Scientist: The target is a bacterial DUF1643 domain-containing protein: MARAEELRALEPASGAVISDCGLYRYRLWRRWGAGPTCVFIMLNPSTADAKQDDPTIRRCIGFAKREGCGGLVVANLFAYRATSPKDMKAASDPVGPKNDEHLRWCADLATGPVIAGWGTHGSFMGRAAVVRRMLSGRISHLGLTAAGEPRHPLYLKGDAILRALAAEKEGESDAP

The starting design is a 79-residue minibinder: QLTDEEKDDYFSQALLYALREFKENGKDKLKGIDFSKINLELYDLDEVDDEELSEEELEEIMKELKKNFDPEEFIKKNQ

The predicted pose of the binder on its target:
Amino acid sequence: MARAEELRALEPASGAVISDCGLYRYRLWRRWGAGPTCVFIMLNPSTADAKQDDPTIRRCIGFAKREGCGGLVVANLFAYRATSPKDMKAASDPVGPKNDEHLRWCADLATGPVIAGWGTHGSFMGRAAVVRRMLSGRISHLGLTAAGEPRHPLYLKGDAILRALAAEKEGESDAP
Amino acid sequence: QLTDEEKDDYFSQALLYALREFKENGKDKLKGIDFSKINLELYDLDEVDDEELSEEELEEIMKELKKNFDPEEFIKKNQ
Repeated sequence: MARAEELRALEPASGAVISDCGLYRYRLWRRWGAGPTCVFIMLNPSTADAKQDDPTIRRCIGFAKREGCGGLVVANLFAYRATSPKDMKAASDPVGPKNDEHLRWCADLATGPVIAGWGTHGSFMGRAAVVRRMLSGRISHLGLTAAGEPRHPLYLKGDAILRALAAEKEGESDAP
Repeated sequence: QLTDEEKDDYFSQALLYALREFKENGKDKLKGIDFSKINLELYDLDEVDDEELSEEELEEIMKELKKNFDPEEFIKKNQ
């Protein structure tokens, strides 16, 4: 993706792509400088995605800055806006009809790292496995849960080490 | 003076500590935590996982931290 197109995608410096029905947020972004664009892939957006950054968004910005980036895009395994994983799991279409298109677009946009932080709920509907394969070789993480899912940024220390996320968890692809 | 990133890092460490205390000792221990007296470096916080807590429990922990944890005061009292 051309650099000019990348920078236009983060204009204005704070924004989001929300579906016309309001149920889905496909992307959220922040820009504070001229450096590379970091992408975080999270579980799902909260309904509180006002222009003020919540603790999760602030933490993502901090890690993006640590990696030398000047911008952040947040994408999600599930685009459905909910304050809890329980409510997200109850939705009739938690992924959202355009979410795979937006995920691929965000990965193409990134000139900095693409970092997963979706947590153990990411395994719901096999969704984490789908995205690991769809973006194979393009995703990193800052730590894994005991279940082998990338940890949520709020539960990471600032010295967490960036590592490649495998396209499949150990044992997932080995059908008998 | 702490940067915003350093404040957020200490918040994350305090959050991990509170999660550990909740899992080991129950939610009543959250209200008694004096963060100014805790050396977070003594605890293996990398093994703490949020999956074992309900969303209501996590919200309660976040409320207690916002009310009782000040990273500037924490660093001043522990250095």

Where does it sit?

Colleague: Its first helix lays acidic residues against target Arg58, Arg59 and Lys65, and leucines against target Leu154 and Tyr155. An acidic loop passes target Thr120, Arg151 and Lys157, and the second helix begins near target Pro85. Every verdict on binding is a prediction from a modeled structure, with nothing measured.

Scientist: Binder Glu5 to Ala and Leu16 to His: keep or toss?

Colleague: Toss; predicted binding worsens sharply, with no reliable placement. Glu5 salt-bridges target Lys65 and Leu16 packs against target Tyr155. Losing the charge or making that packing more polar could each be costly.

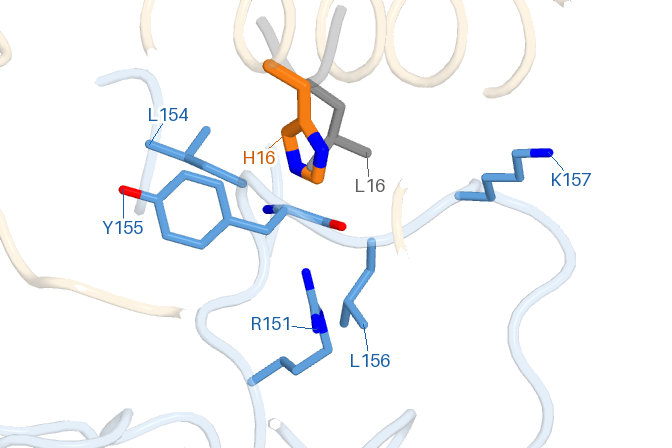
Leu16 to His near target Tyr155, with the old side chain gray, the new one orange and target residues blue. Each close-up shows one of several predicted models, with close polar atoms joined by dashes; the text follows the consensus of the predictions, so the two can differ.

Scientist: What is the expected outcome of Glu55 to Lys with Asn68 to Phe?

Colleague: Probably much diminished binding, and the pose becomes uncertain. Glu55 hydrogen-bonds to the backbone of target Lys86, so charge reversal may be unwelcome. Asn68 has no lasting contact, but could share the blame.

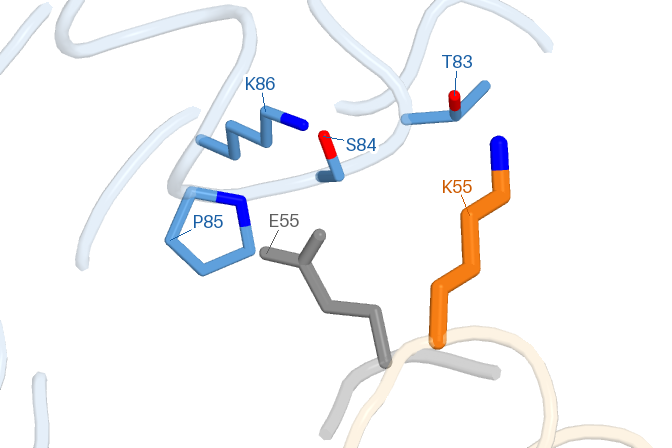
Glu55 to Lys, laid onto the earlier pose, near target Pro85 and Lys86.

Scientist: Suppose we swap Gln13 to His and Leu15 to Trp. An upgrade?

Colleague: No, a large predicted downgrade, without a trustworthy pose. Gln13 rests on target Lys157, and Leu15 on target Leu154 and Tyr155. Bulky rings may not fit there.

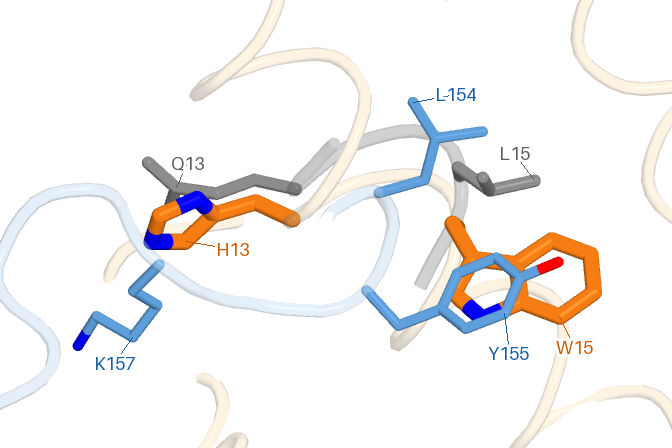
Leu15 to Trp and Gln13 to His beside target Leu154, Tyr155 and Lys157.

Scientist: Asp9 to Glu and Glu55 to Ser: keep or toss?

Colleague: Toss; modeled binding worsens. Glu9 retains the salt bridge to target Arg59, while the short Ser55 bonds to target Thr83 instead of Lys86. The binder shifts, and Leu15 leaves target Tyr155.

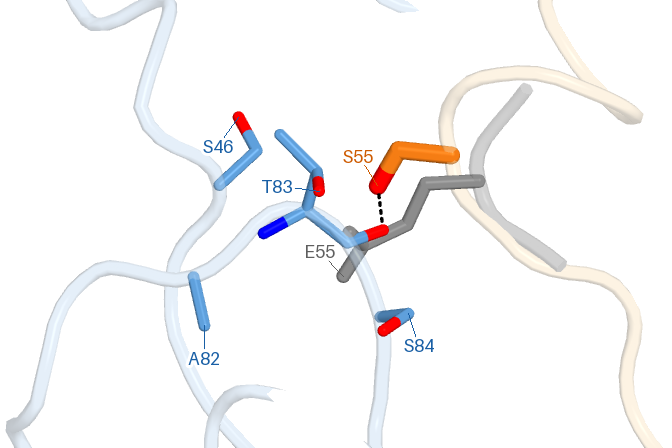
Glu55 to Ser near target Thr83, with the old binder laid onto the new pose.

Scientist: What should we expect from Asp49 to Ser with Glu51 to Ser?

Colleague: Probably diminished binding. The originals lie against target Thr145 and Thr120; Ser49 only grazes Thr120, and Ser51 has no stable partner. The pose moves, and shedding acids may weaken attraction to this basic region.

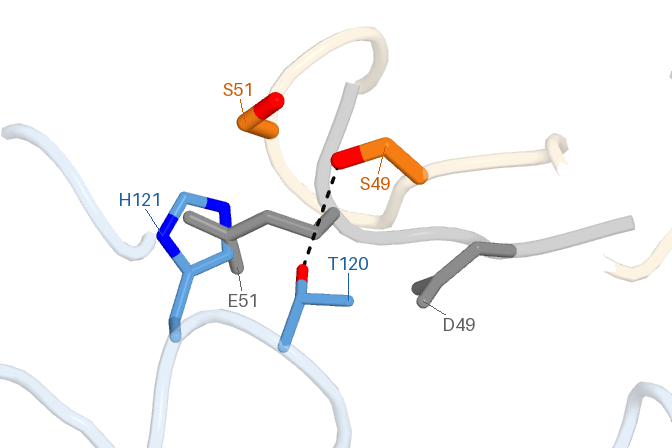
Asp49 to Ser and Glu51 to Ser near target Thr120 and His121, with the old binder laid onto the new pose.

Scientist: Would Leu15 to Gln with Glu55 to Lys be an upgrade?

Colleague: No, a steep predicted downgrade, with no dependable docking. Glutamine makes the contact with target Leu154 and Tyr155 polar, and Lys55 repeats the charge reversal near target Lys86. Either could be responsible.

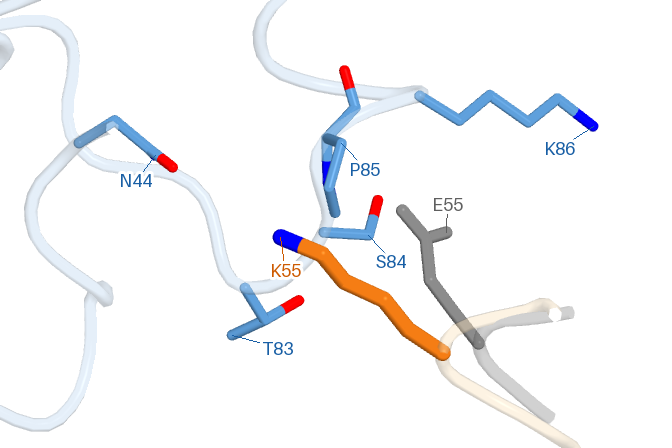
Glu55 to Lys, laid onto the earlier pose, beside target Thr83 through Lys86.

Scientist: Phe22 to Lys and Leu40 to Phe: keep or toss?

Colleague: Keep; predicted binding improves, making this the incumbent. Position 22 has no steady target contact before or after, and Phe40 merely brushes target Lys157, so the benefit is probably indirect. The pose shifts: binder Asp46 trades target Lys157 for Arg151, Glu52 meets target Thr120, and Leu53's backbone bonds to target Tyr155.

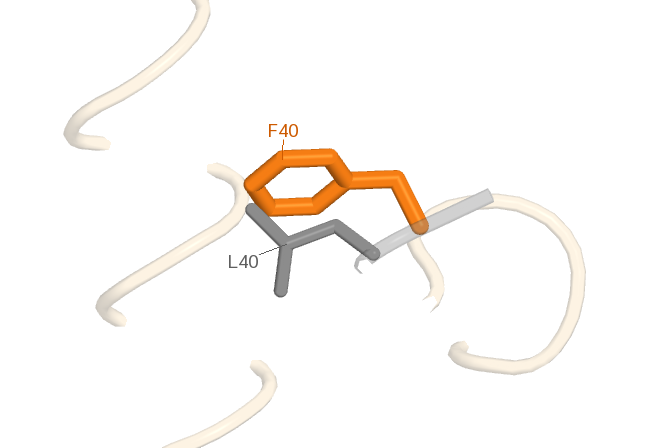
Leu40 to Phe, with no target residue close enough to draw.

Scientist: What is the expected outcome of Leu58 to Ile with Glu59 to Asp?

Colleague: Probably far weaker binding than the incumbent's. Leu58 packs against target His152, Leu154 and Tyr155, whereas isoleucine, branching nearer the backbone, reaches only Leu154. The shorter Asp59 loses the hydrogen bond to target Thr47.

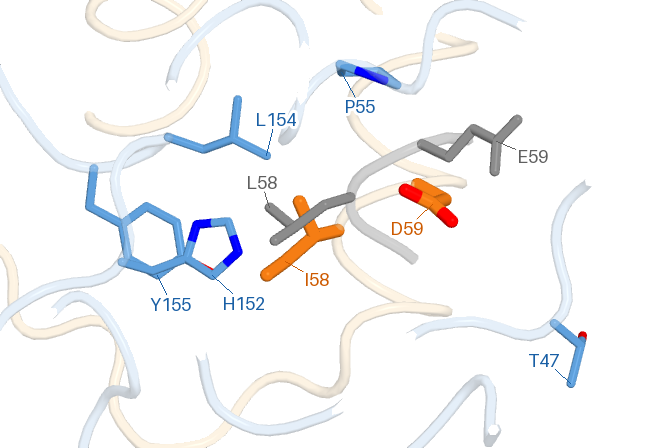
Leu58 to Ile and Glu59 to Asp near target Thr47, His152, Leu154 and Tyr155.

Scientist: Suppose we make Asp9 to Glu and Phe40 to Leu. An upgrade?

Colleague: No, a large predicted downgrade. Glu9 still pairs with target Arg59, and Leu40 gives up only a glancing contact with target Lys157. Those changes explain little, but elsewhere Asp46 loses its salt bridge to target Arg151.

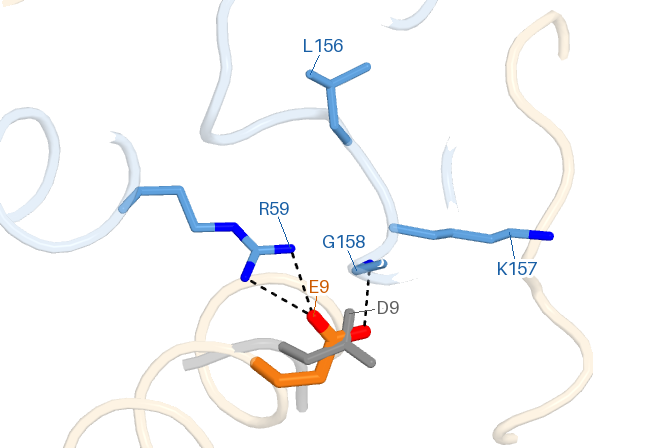
Asp9 to Glu beside target Arg59, Lys157 and Gly158.

Scientist: Glu55 to Leu and Glu59 to Leu: keep or toss?

Colleague: Toss; modeled binding falls sharply and the placement is unreliable. In the incumbent, Glu55 hydrogen-bonds to target Thr56 and His152, and Glu59 to target Thr47. Leucine side chains cannot make such bonds.

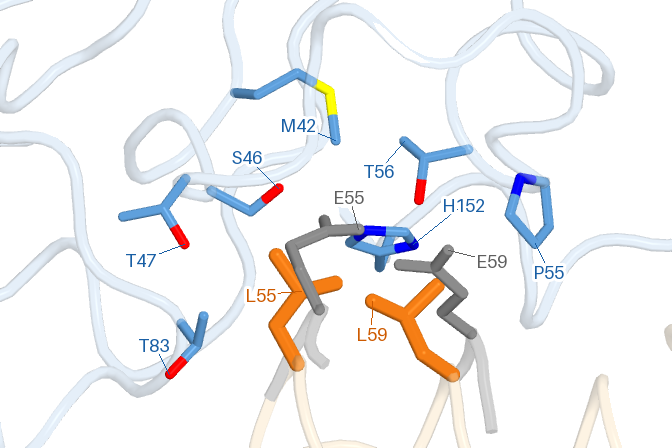
Glu55 to Leu and Glu59 to Leu near target Thr47, Thr56 and His152.

Scientist: What should we expect from Gln13 to Tyr with Glu59 to Gln?

Colleague: Probably unchanged binding, so the incumbent stays. Tyr13 rests on target Lys157 as glutamine does. Gln59 hydrogen-bonds to target Thr56 instead of Thr47, and contacts gained may offset those lost.

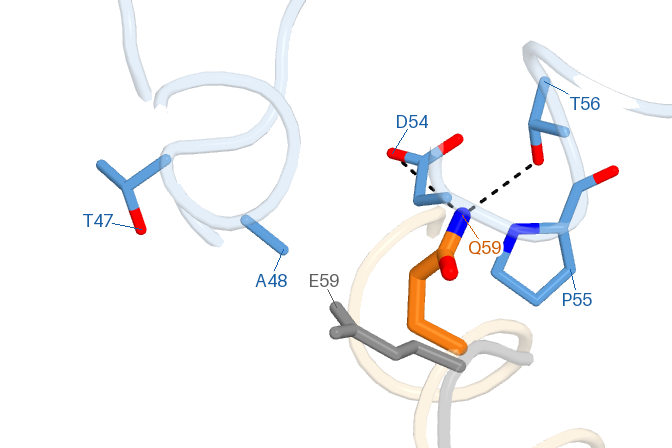
Glu59 to Gln near target Thr47, Asp54 and Thr56.

Scientist: Would Leu16 to Phe with Phe40 to Tyr be an upgrade?

Colleague: No, a severe predicted downgrade, with no convincing pose. Phe16 might crowd target Tyr155, where leucine fits, or the added hydroxyl might disturb the binder loop near target Lys157.

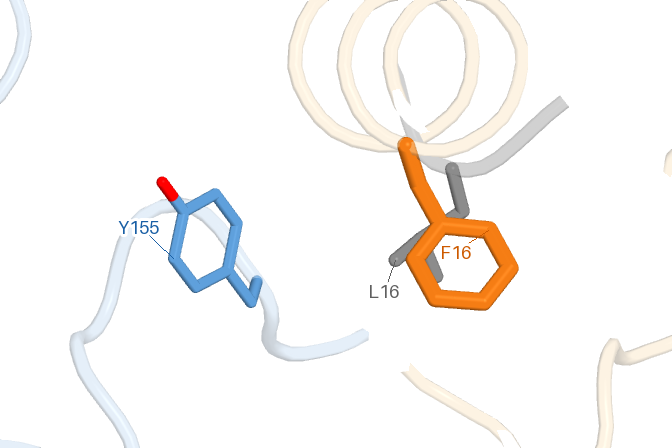
Leu16 to Phe beside target Tyr155.

Scientist: Glu51 to Asn and Glu55 to Asp: keep or toss?

Colleague: Toss; predicted binding is much worse. Position 51 exchanges a faint contact with target Tyr155 for others with Thr120 and His121. Asp55 keeps the charge but loses the hydrogen bonds to target Thr56 and His152, suggesting that reach matters.

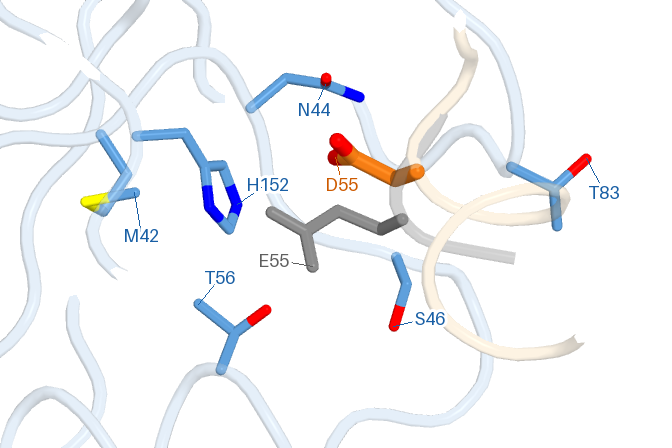
Glu55 to Asp near target Ser46, Thr56 and His152.

Scientist: What is the expected outcome of Asp9 to Ser with Glu52 to Gln?

Colleague: Probably greatly diminished binding. Ser9 loses the salt bridge to target Arg59. Glu52 hydrogen-bonds to target Thr120, but in the shifted pose Gln52 lies against target Pro85. Both substitutions remove an acidic anchor.

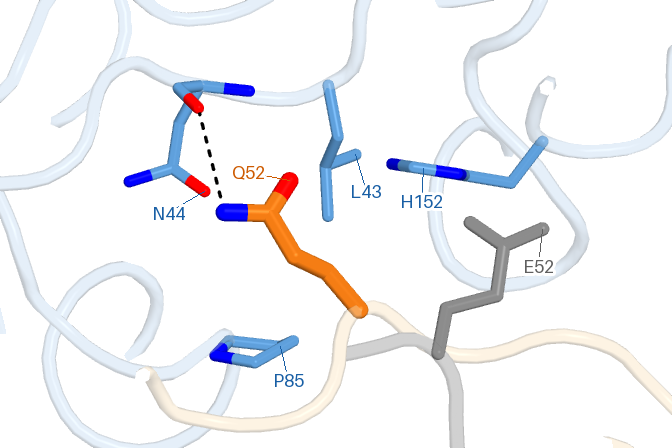
Glu52 to Gln near target Pro85 and His152, with the old binder laid onto the new pose.

Scientist: Suppose we swap Leu16 to Ile and Leu45 to Ala. An upgrade?

Colleague: Yes, a predicted upgrade, and the new incumbent. Ile16 still packs on target Tyr155 and Ala45 on target Arg151, while binder Val48 now joins in against Tyr155. A smaller residue may let the loop settle, though neither substitution can be credited alone.

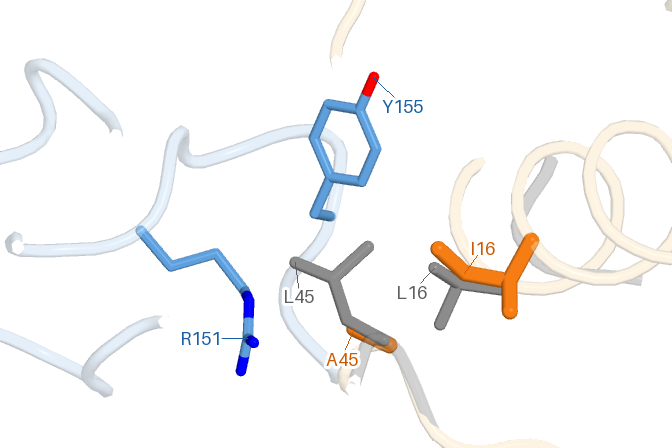
Leu45 to Ala and Leu16 to Ile beside target Arg151 and Tyr155.

Scientist: Tyr43 to Phe and Ala45 to Leu: keep or toss?

Colleague: Toss; modeled binding worsens greatly. Position 43 skims target Lys157 either way, while Leu45 replaces packing on target Arg151 with a backbone hydrogen bond. Glu52 loses its bonds to target Thr120, perhaps because the loop rearranges.

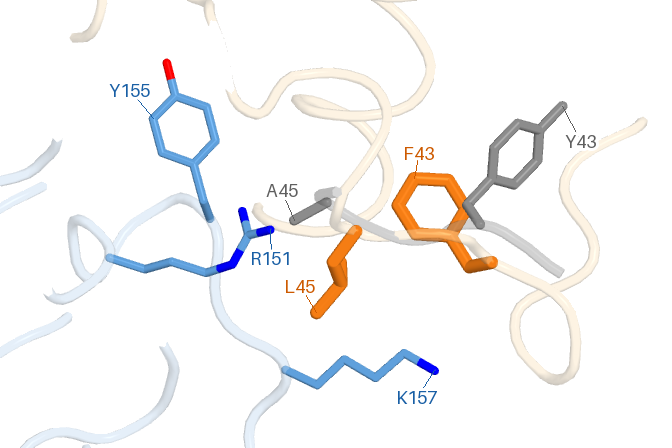
Ala45 to Leu and Tyr43 to Phe near target Arg151, Tyr155 and Lys157.

Scientist: Which design is best overall?

Colleague: The one carrying Leu16 to Ile, Phe22 to Lys, Leu40 to Phe and Leu45 to Ala. It is predicted to bind far better than the start, with a confidently modeled interface: QLTDEEKDDYFSQALIYALREKKENGKDKLKGIDFSKINFELYDADEVDDEELSEEELEEIMKELKKNFDPEEFIKKNQ

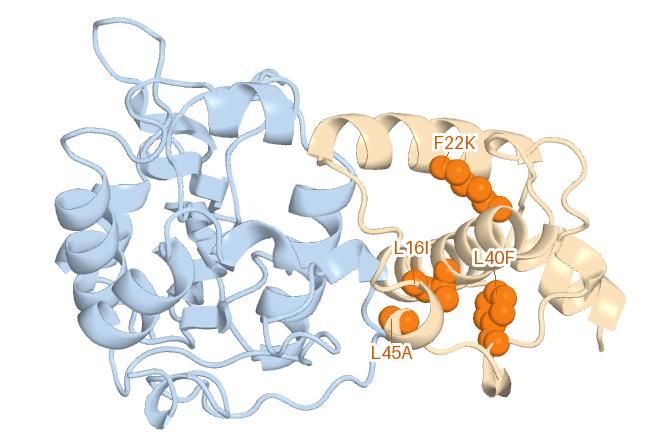
The final complex, with the target pale blue, the binder pale orange and side chains differing from the start as orange spheres.

Scientist: So what does this target want?

Colleague: The predictions favor acids at binder positions 5, 8 and 9, facing target Lys65, Arg58 and Arg59, and at 46 and 49, facing target Arg151. They favor aliphatic side chains at 15, 16, 19, 48 and 58 around target Leu154 and Tyr155. Glutamate suits 52 and 55, reaching target Thr120 and target Thr56 and His152 respectively, while 59 appears to tolerate glutamine. The loop does best with Phe40 and a small residue at 45.

They disfavor aromatic or polar replacements at 15 and 16, stripping the acidic anchors, and shortening Glu55 or making it basic or hydrophobic. Since every substitution comes paired with another, these preferences remain inferences.